The target is mannose-6-phosphate isomerase from Candidatus Peregrinibacteria, possibly a single domain of it, and the binder is a nanobody (VHH).

Target sequence: MFPVLTNKAMKLRIEEAVAVLKEPWSPVEIGWFNDQVIRLALFRGEYHWHIHEREDEAFLVHNGKLTIQLRDRENIVLHAGEMGVVPKGTEHCPKCEKDTYVLMIEPATLQSEGDR

Starting nanobody: EVQLVESGGGLVKPGGSLRLSCAASGFTLNTYTMAWFRQAPGKEREFVSKINIFGFSKYADSVKGRFTISRDNAKNSLYLQMNSLRAEDTAVYYCARSNYRAMYFSWIWGQGTLVTVSS

Here is the predicted structure of the unmutated complex.
């Protein structure tokens, strides 16, 4: 039996994905690969402090400016086209002063609000 | 009120086919990730297939090549075409819609439809 691949090589323009975002902090999953997911969300204001015990999380800013506040460490500031990685076990809190569109690249098991 | 109503389940012989339907109301189906899960007696609910708002789909390895997820936006309905059915496909099949609240993810579930694959 051939595996009937209903998945094919896929292309999405990030601007098309941005256009479907209606609410802040309400991501859409724009890609799935292996056990990872690419989520796109509108960030507005400040989220809450949280920690991912088992997962690293990559942030890539498509548009806007993101400050990733880190517990007891210097914050990471990301402009459009920049990315950063928050390692597992690092307490962090994203914030922005203007609407910011952020790609998150992470394991599909990651719960964005944190483990605790 | 958000509702998901599955239909199309039934008794089918091994090697046969069924098409499941999920009628969605209270929301526009193509603005959410939609999924099928299944639960066999005594087992945990398991992922079968999902489709995102752009039409990209993913399948559990156990059904890849046999099952096809699709949607009809005009009818606000989700489908699962199941071919080459096996006894181990016997389960209650659930339609599910993604739900994000302040980044917290959960599924909203339908009531389920029973598929029995038996000689």
């Amino acid at each position: 039996m051939f595996p009937v691949l209903t998945n094919k090589a896929m292309k999405l323009r990030i601007e098309e994905a941005v256009a479907v975002l209606k609410e802040p902090w309400s991501p859409v999953e724009i890609g799935w690969f292996n056990d990872q997911v690419i989520r796109l969300a509108l960030f507005r204001g400040e989220y809450h402090w949280h920690i991912h015990e088992r997962e690293d999380e990559a942030f890539l800013v498509h548009n806007g400016k993101l400050t990733i506040q880190l517990r007891d460490r210097e914050n990471i500031v990301l402009h459009a086209g920049e990315m950063g990685v928050v390692p597992k076990g690092t307490e962090h809190c994203p914030k922005c002063e203007k609407d910011t569109y952020v790609l998150m690249i992470e394991p599909a098991t990651l719960q964005s609000e944190g483990d605790r | 009120e958000v509702q998901l109503v599955e239909s199309g389940g039934g008794l089918v012989k091994p090697g046969g086919s069924l098409r499941l339907s999920c009628a969605a109301s209270g929301f526009t189906l193509n603005t959410y990730t939609m999924a099928w899960f299944r639960q066999a007696p005594g087992k945990e609910r398991e992922f079968v297939s999902k489709i995102n708002i752009f039409g990209f789909s993913k399948y559990a390895d156990s059904v890849k090549g046999r099952f096809t997820i699709s949607r009809d936006n005009a009818k606000n309905s989700l489908y699962l075409q199941m071919n080459s059915l096996r006894a181990e496909d016997t389960a209650v099949y659930y339609c599910a819609r993604s739900n994000y609240r302040a980044m917290y993810f959960s599924w909203i579930w339908g009531q389920g439809t029973l598929v029995t694959v038996s000689s």

Residues are numbered sequentially along each chain, with no antibody scheme. The site spans strands, loops and a stretch of helix. At the start, the nanobody's CDR1 and CDR2 gather around target Trp32, with CDR2 also reaching target Met10, Leu12 and Ile30. CDR3 lies against target Trp25, Pro27, Arg39 and Tyr47. All structures here are predicted, and every outcome is computed from their interfaces rather than measured.

## Mutant 1: p.Ala102Tyr

With p.Ala102Tyr in CDR3, predicted binding is stronger. Alanine offers only a backbone hydrogen bond to target Tyr47. Tyrosine keeps that bond and rests against target Trp25, Tyr47 and His48, so covering this aromatic patch may account for the gain. The mutant becomes the running best.

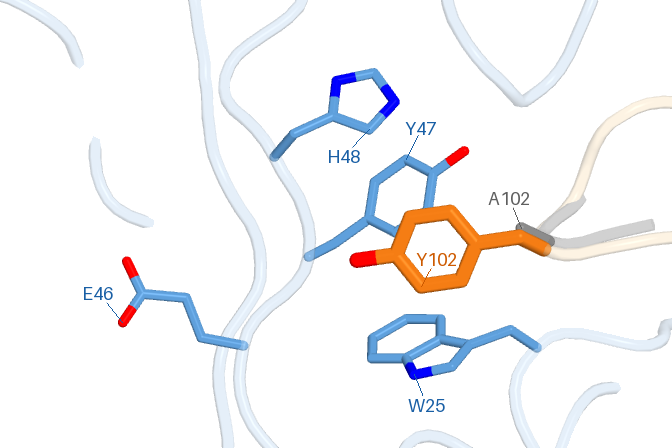
Close-up of p.Ala102Tyr, with the old side chain in gray, the new one in orange, and target Trp25, Glu46, Tyr47 and His48 in blue. Dashes in these pictures mark polar contacts in a single prediction; a bond that most other predictions lack is treated as absent in the text.

## Mutant 2: p.Phe56Gln

The CDR2 mutation p.Phe56Gln ranks higher and is carried forward. Phenylalanine leans on target Met10, whereas glutamine lies against target Trp32 and hydrogen bonds to its backbone. Binder Thr31 now meets target Val20, and binder Tyr100 and Tyr102 add backbone hydrogen bonds to target Ser26 and Trp25, respectively. These gains appear to outweigh losing the salt bridge from binder Lys50 to target Glu29 and the contacts of binder Ile53 with target Val20 and Val28.

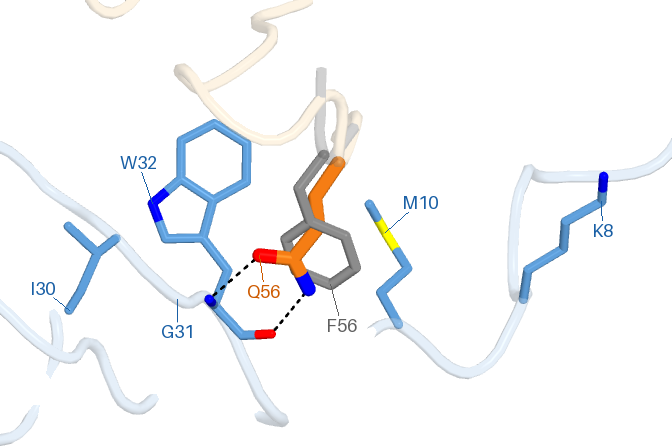
The p.Phe56Gln mutation beside target Met10, Gly31 and Trp32.

## Mutant 3: p.Ile51Phe

Predicted binding is essentially unchanged by p.Ile51Phe, and the running best stands. Either side chain at this CDR2 position only grazes target Trp32, which probably explains why the extra bulk matters so little.

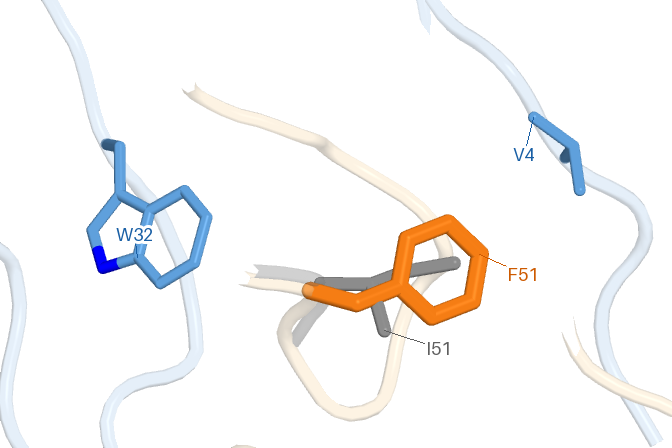
The p.Ile51Phe mutation with target Val4 and Trp32.

## Mutant 4: p.Asn52Pro

The p.Asn52Pro mutant ranks far lower and is dropped. Binder Asn52 sits against target Trp32, but with proline the complex cannot be modelled reliably, leaving no contacts to compare. Proline restricts the backbone and removes its amide hydrogen, so it may distort CDR2.

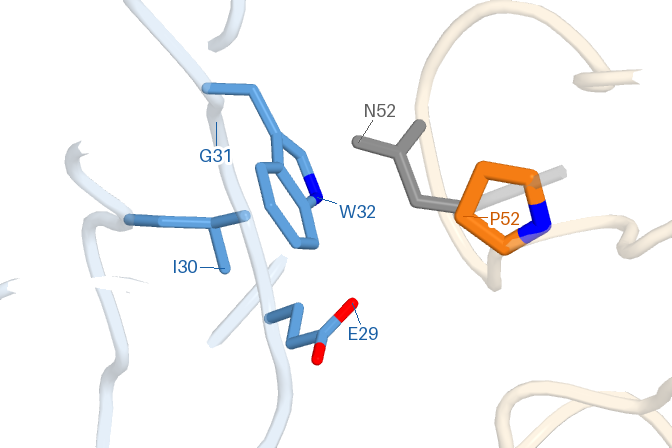
Close-up of p.Asn52Pro near target Glu29, Ile30, Gly31 and Trp32.

## Mutant 5: p.Thr31Met

In CDR1, p.Thr31Met gives weaker predicted binding, so threonine stays. Threonine touches target Val20, and the longer methionine keeps that contact while reaching target Lys22. Binder Gln56 also picks up target Met10. These added contacts do not explain the decline.

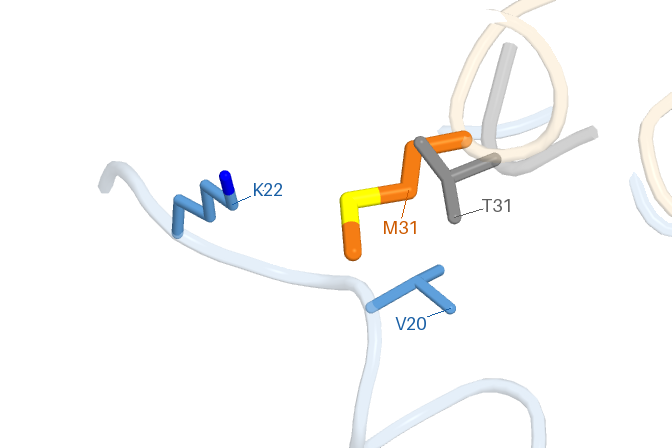
The p.Thr31Met mutation next to target Val20 and Lys22.

## Mutant 6: p.Phe54Leu

The CDR2 mutant p.Phe54Leu ranks about level with the running best and is not adopted. Leucine preserves phenylalanine's contacts with target Leu12 and Ile30 and adds target Met10 and Lys11. This patch seems to accept a branched hydrophobic side chain as readily as an aromatic one.

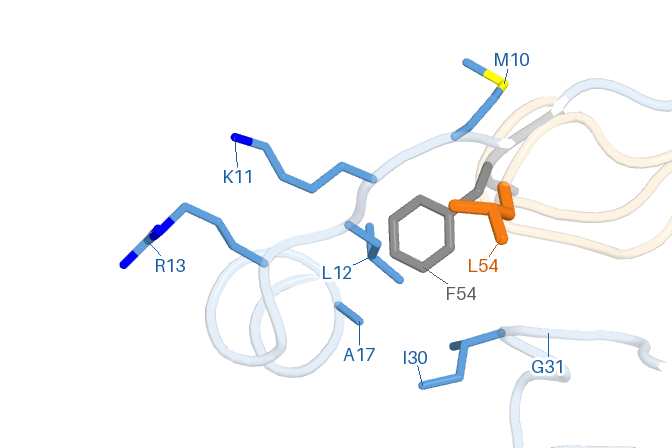
Close-up of p.Phe54Leu among target Met10, Lys11, Leu12 and Ile30.

## Mutant 7: p.Lys50Glu

Reversing a CDR2 charge with p.Lys50Glu weakens predicted binding, and lysine is retained. Both side chains touch target Trp32, though binder Phe54 loses target Ile30 in the mutant. The running best already lacks the salt bridge to target Glu29, but placing another carboxylate near that residue could still cause repulsion.

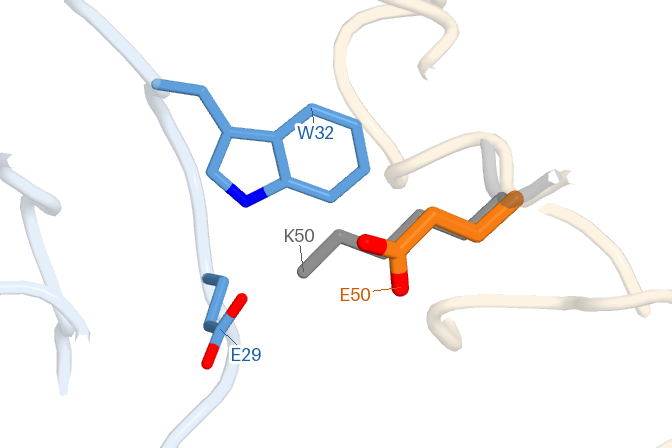
The p.Lys50Glu mutation with target Glu29 and Trp32.

## Mutant 8: p.Phe54Glu

Predicted binding is far weaker with p.Phe54Glu, which is discarded. Phenylalanine rests on target Leu12 and Ile30, while the glutamate mutant has no dependable placement on the target. Since leucine is tolerated here, the likely problem is the cost of burying a charge against nonpolar side chains.

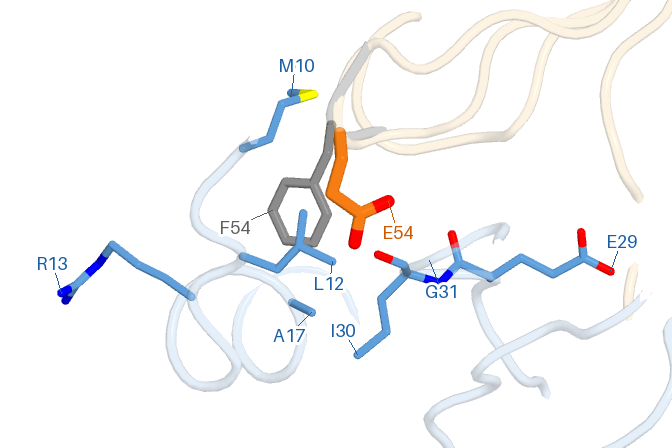
The p.Phe54Glu mutant laid onto the earlier design's pose, with target Leu12, Ala17 and Ile30.

## Mutant 9: p.Tyr100Val

The CDR3 mutation p.Tyr100Val ranks far lower, so tyrosine remains. Tyrosine lies along target Ser26 and Pro27, makes a backbone hydrogen bond to that serine, and hydrogen bonds to target Arg39. Valine keeps only the proline contact. The nanobody shifts, and binder Met103 loses its backbone bond with target Trp25 and its contacts with target Phe43 and Met104. Tyrosine's reach and hydroxyl may help hold the whole loop in place.

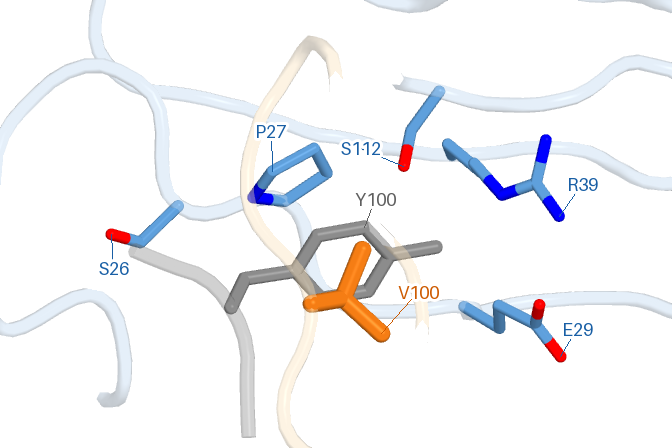
Close-up of p.Tyr100Val beside target Ser26, Pro27, Glu29 and Arg39.

## Mutant 10: p.Asn52Leu

With p.Asn52Leu, the design ranks lower and is set aside. Leucine keeps asparagine's contact with target Trp32 and extends to target Glu29 and Gly31. However, the binder moves, and its Thr33 and Lys50 come away from target Trp32. Taken with the proline result, this suggests that asparagine supports a CDR2 shape that lets its neighbours reach the tryptophan.

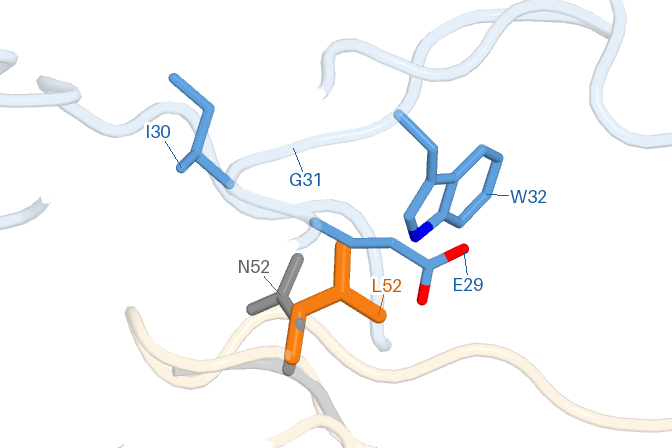
The p.Asn52Leu mutation near target Glu29, Gly31 and Trp32.

## Mutant 11: p.Tyr100Ile

The p.Tyr100Ile mutation makes predicted binding far weaker and is not kept. Isoleucine touches target Pro27 and Glu29 but lacks tyrosine's hydrogen bonds to target Ser26 and Arg39. The binder again changes position, and its Met103 separates from target Trp25 and Pro27. As with valine, a nonpolar, beta-branched side chain seems unable to anchor CDR3.

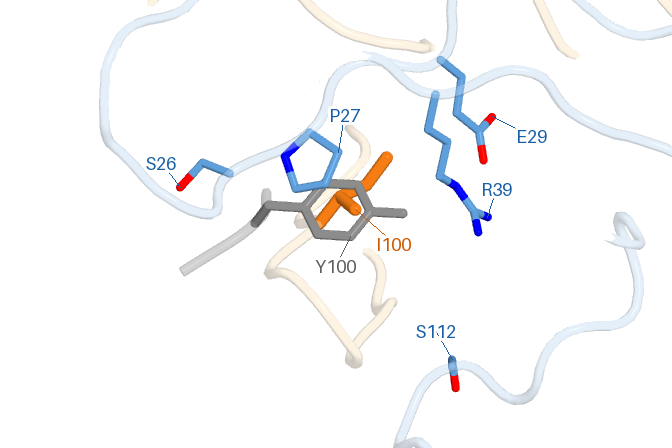
The p.Tyr100Ile mutation with target Ser26, Pro27, Glu29 and Arg39.

## Mutant 12: p.Thr33Met

The CDR1 mutant p.Thr33Met ranks lower, leaving the running best as it is. Methionine retains threonine's contact with target Trp32 and adds target Glu29. Crowding that carboxylate with a nonpolar group could carry a cost, but the contacts give no clear cause.

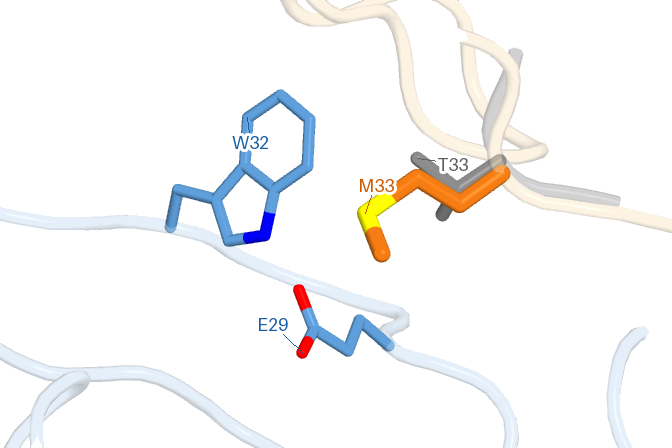
Close-up of p.Thr33Met beside target Glu29 and Trp32.

## Mutant 13: p.Gln56Trp

Far weaker predicted binding follows p.Gln56Trp, so glutamine stays. The new ring meets target Met10, Lys11 and Gly31, giving up glutamine's packing and hydrogen bond at target Trp32. As the nanobody shifts, its Thr31 leaves target Val20 and its Tyr100 loses the backbone bond to target Ser26. Both aromatics tried here trail glutamine, which suggests that a slimmer polar side chain better suits the nearby target backbone.

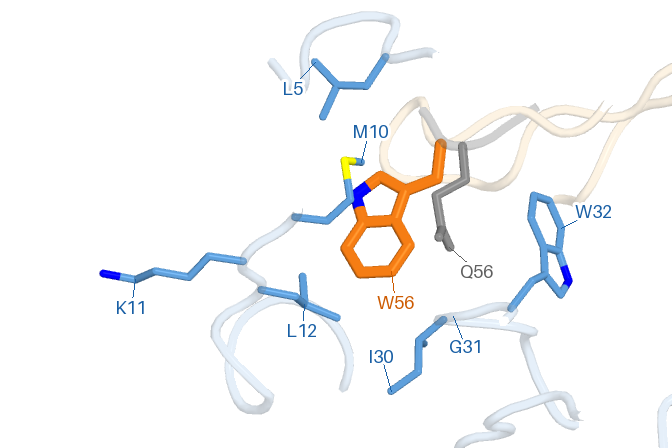
The p.Gln56Trp mutation among target Met10, Lys11, Gly31 and Trp32.

## Mutant 14: p.Tyr102Asn

The p.Tyr102Asn mutant ranks higher and becomes the running best. Asparagine gives up tyrosine's packing against target Trp25 and Tyr47 but keeps the backbone hydrogen bonds to both. Meanwhile, binder Phe54 gains target Glu16 and Ala17, and binder Gln56 gains target Met10. Although tyrosine outranks alanine, its ring appears dispensable, and asparagine may let CDR2 settle more closely.

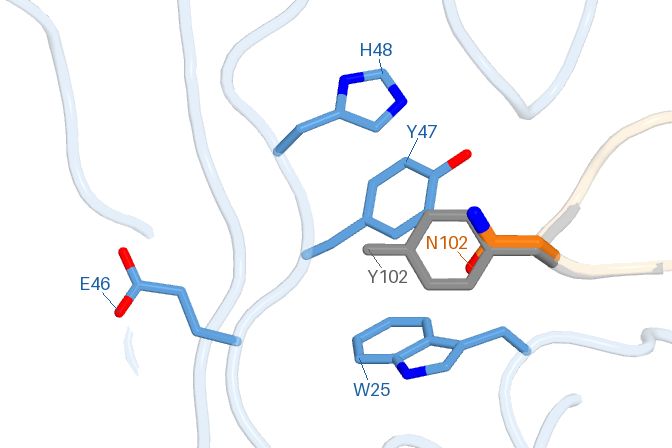
Close-up of p.Tyr102Asn with target Trp25, Tyr47 and His48.

## Mutant 15: p.Lys58Asn

The ranking holds about steady with p.Lys58Asn in CDR2, and lysine is kept. Asparagine still lies against target Trp32 but lacks lysine's hydrogen bond to the backbone of target Asn34. That bond apparently contributes little.

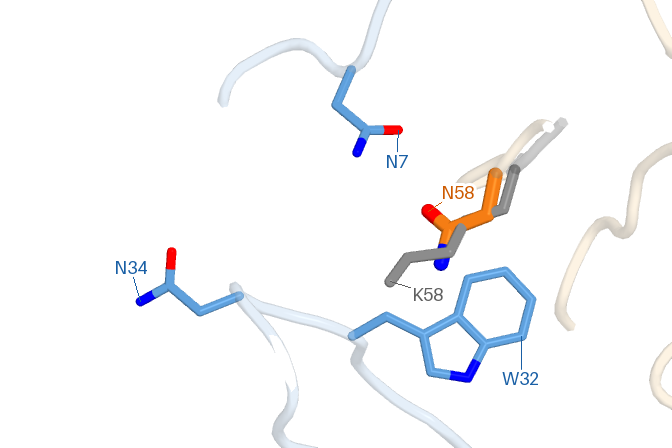
The p.Lys58Asn mutation near target Asn7, Trp32 and Asn34.

## Mutant 16: p.Asn102Phe

Predicted binding is weaker with p.Asn102Phe, so asparagine remains. Phenylalanine keeps the backbone bonds to target Trp25 and Tyr47 and adds packing against both and against target His48. Binder Tyr100, however, loses a hydrogen bond to target Glu29. Both rings tried here rank below asparagine, perhaps because their bulk subtly alters the fit elsewhere.

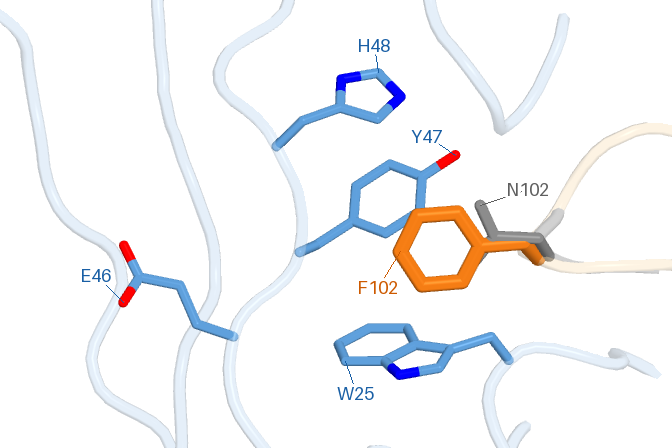
Close-up of p.Asn102Phe beside target Trp25, Tyr47 and His48.

## The final design and what the target wants

The overall best is mutant 14, which differs from the start by p.Phe56Gln and p.Ala102Asn. It ranks far higher than the starting nanobody, and its interface is predicted with confidence.

Final sequence: EVQLVESGGGLVKPGGSLRLSCAASGFTLNTYTMAWFRQAPGKEREFVSKINIFGQSKYADSVKGRFTISRDNAKNSLYLQMNSLRAEDTAVYYCARSNYRNMYFSWIWGQGTLVTVSS

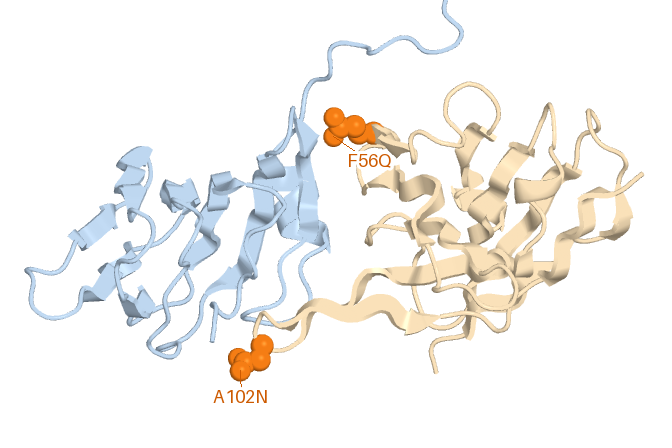
The whole final complex, with the target in pale blue, the binder in pale orange, and side chains that differ from the start as orange spheres.

In CDR3, the predictions favor tyrosine at binder position 100, where it covers target Pro27 and hydrogen bonds to target Ser26, Glu29 and Arg39. Asparagine is the best residue tried at binder position 102, whose backbone bonds to target Trp25 and Tyr47. Binder Met103 nestles among target Trp25, Pro27, Phe43, Tyr47 and Met104, though no mutant tests it directly.

Around target Trp32, the predictions favor binder Gln56 for reaching the target backbone, supported by binder Thr33, Lys50 and Asn52. Binder position 54 calls for a hydrophobic side chain, phenylalanine or leucine, against target Leu12 and Ile30. Binder positions 51 and 58 tolerate the substitutions tried.

On the binder, the predictions weigh most heavily against proline at 52, glutamate at 54, tryptophan at 56, and valine or isoleucine at 100. They also disfavor methionine at 31 or 33, glutamate at 50 and leucine at 52. Several of these mutants add local contacts yet rank lower, so new packing is best judged by whether the rest of the interface holds.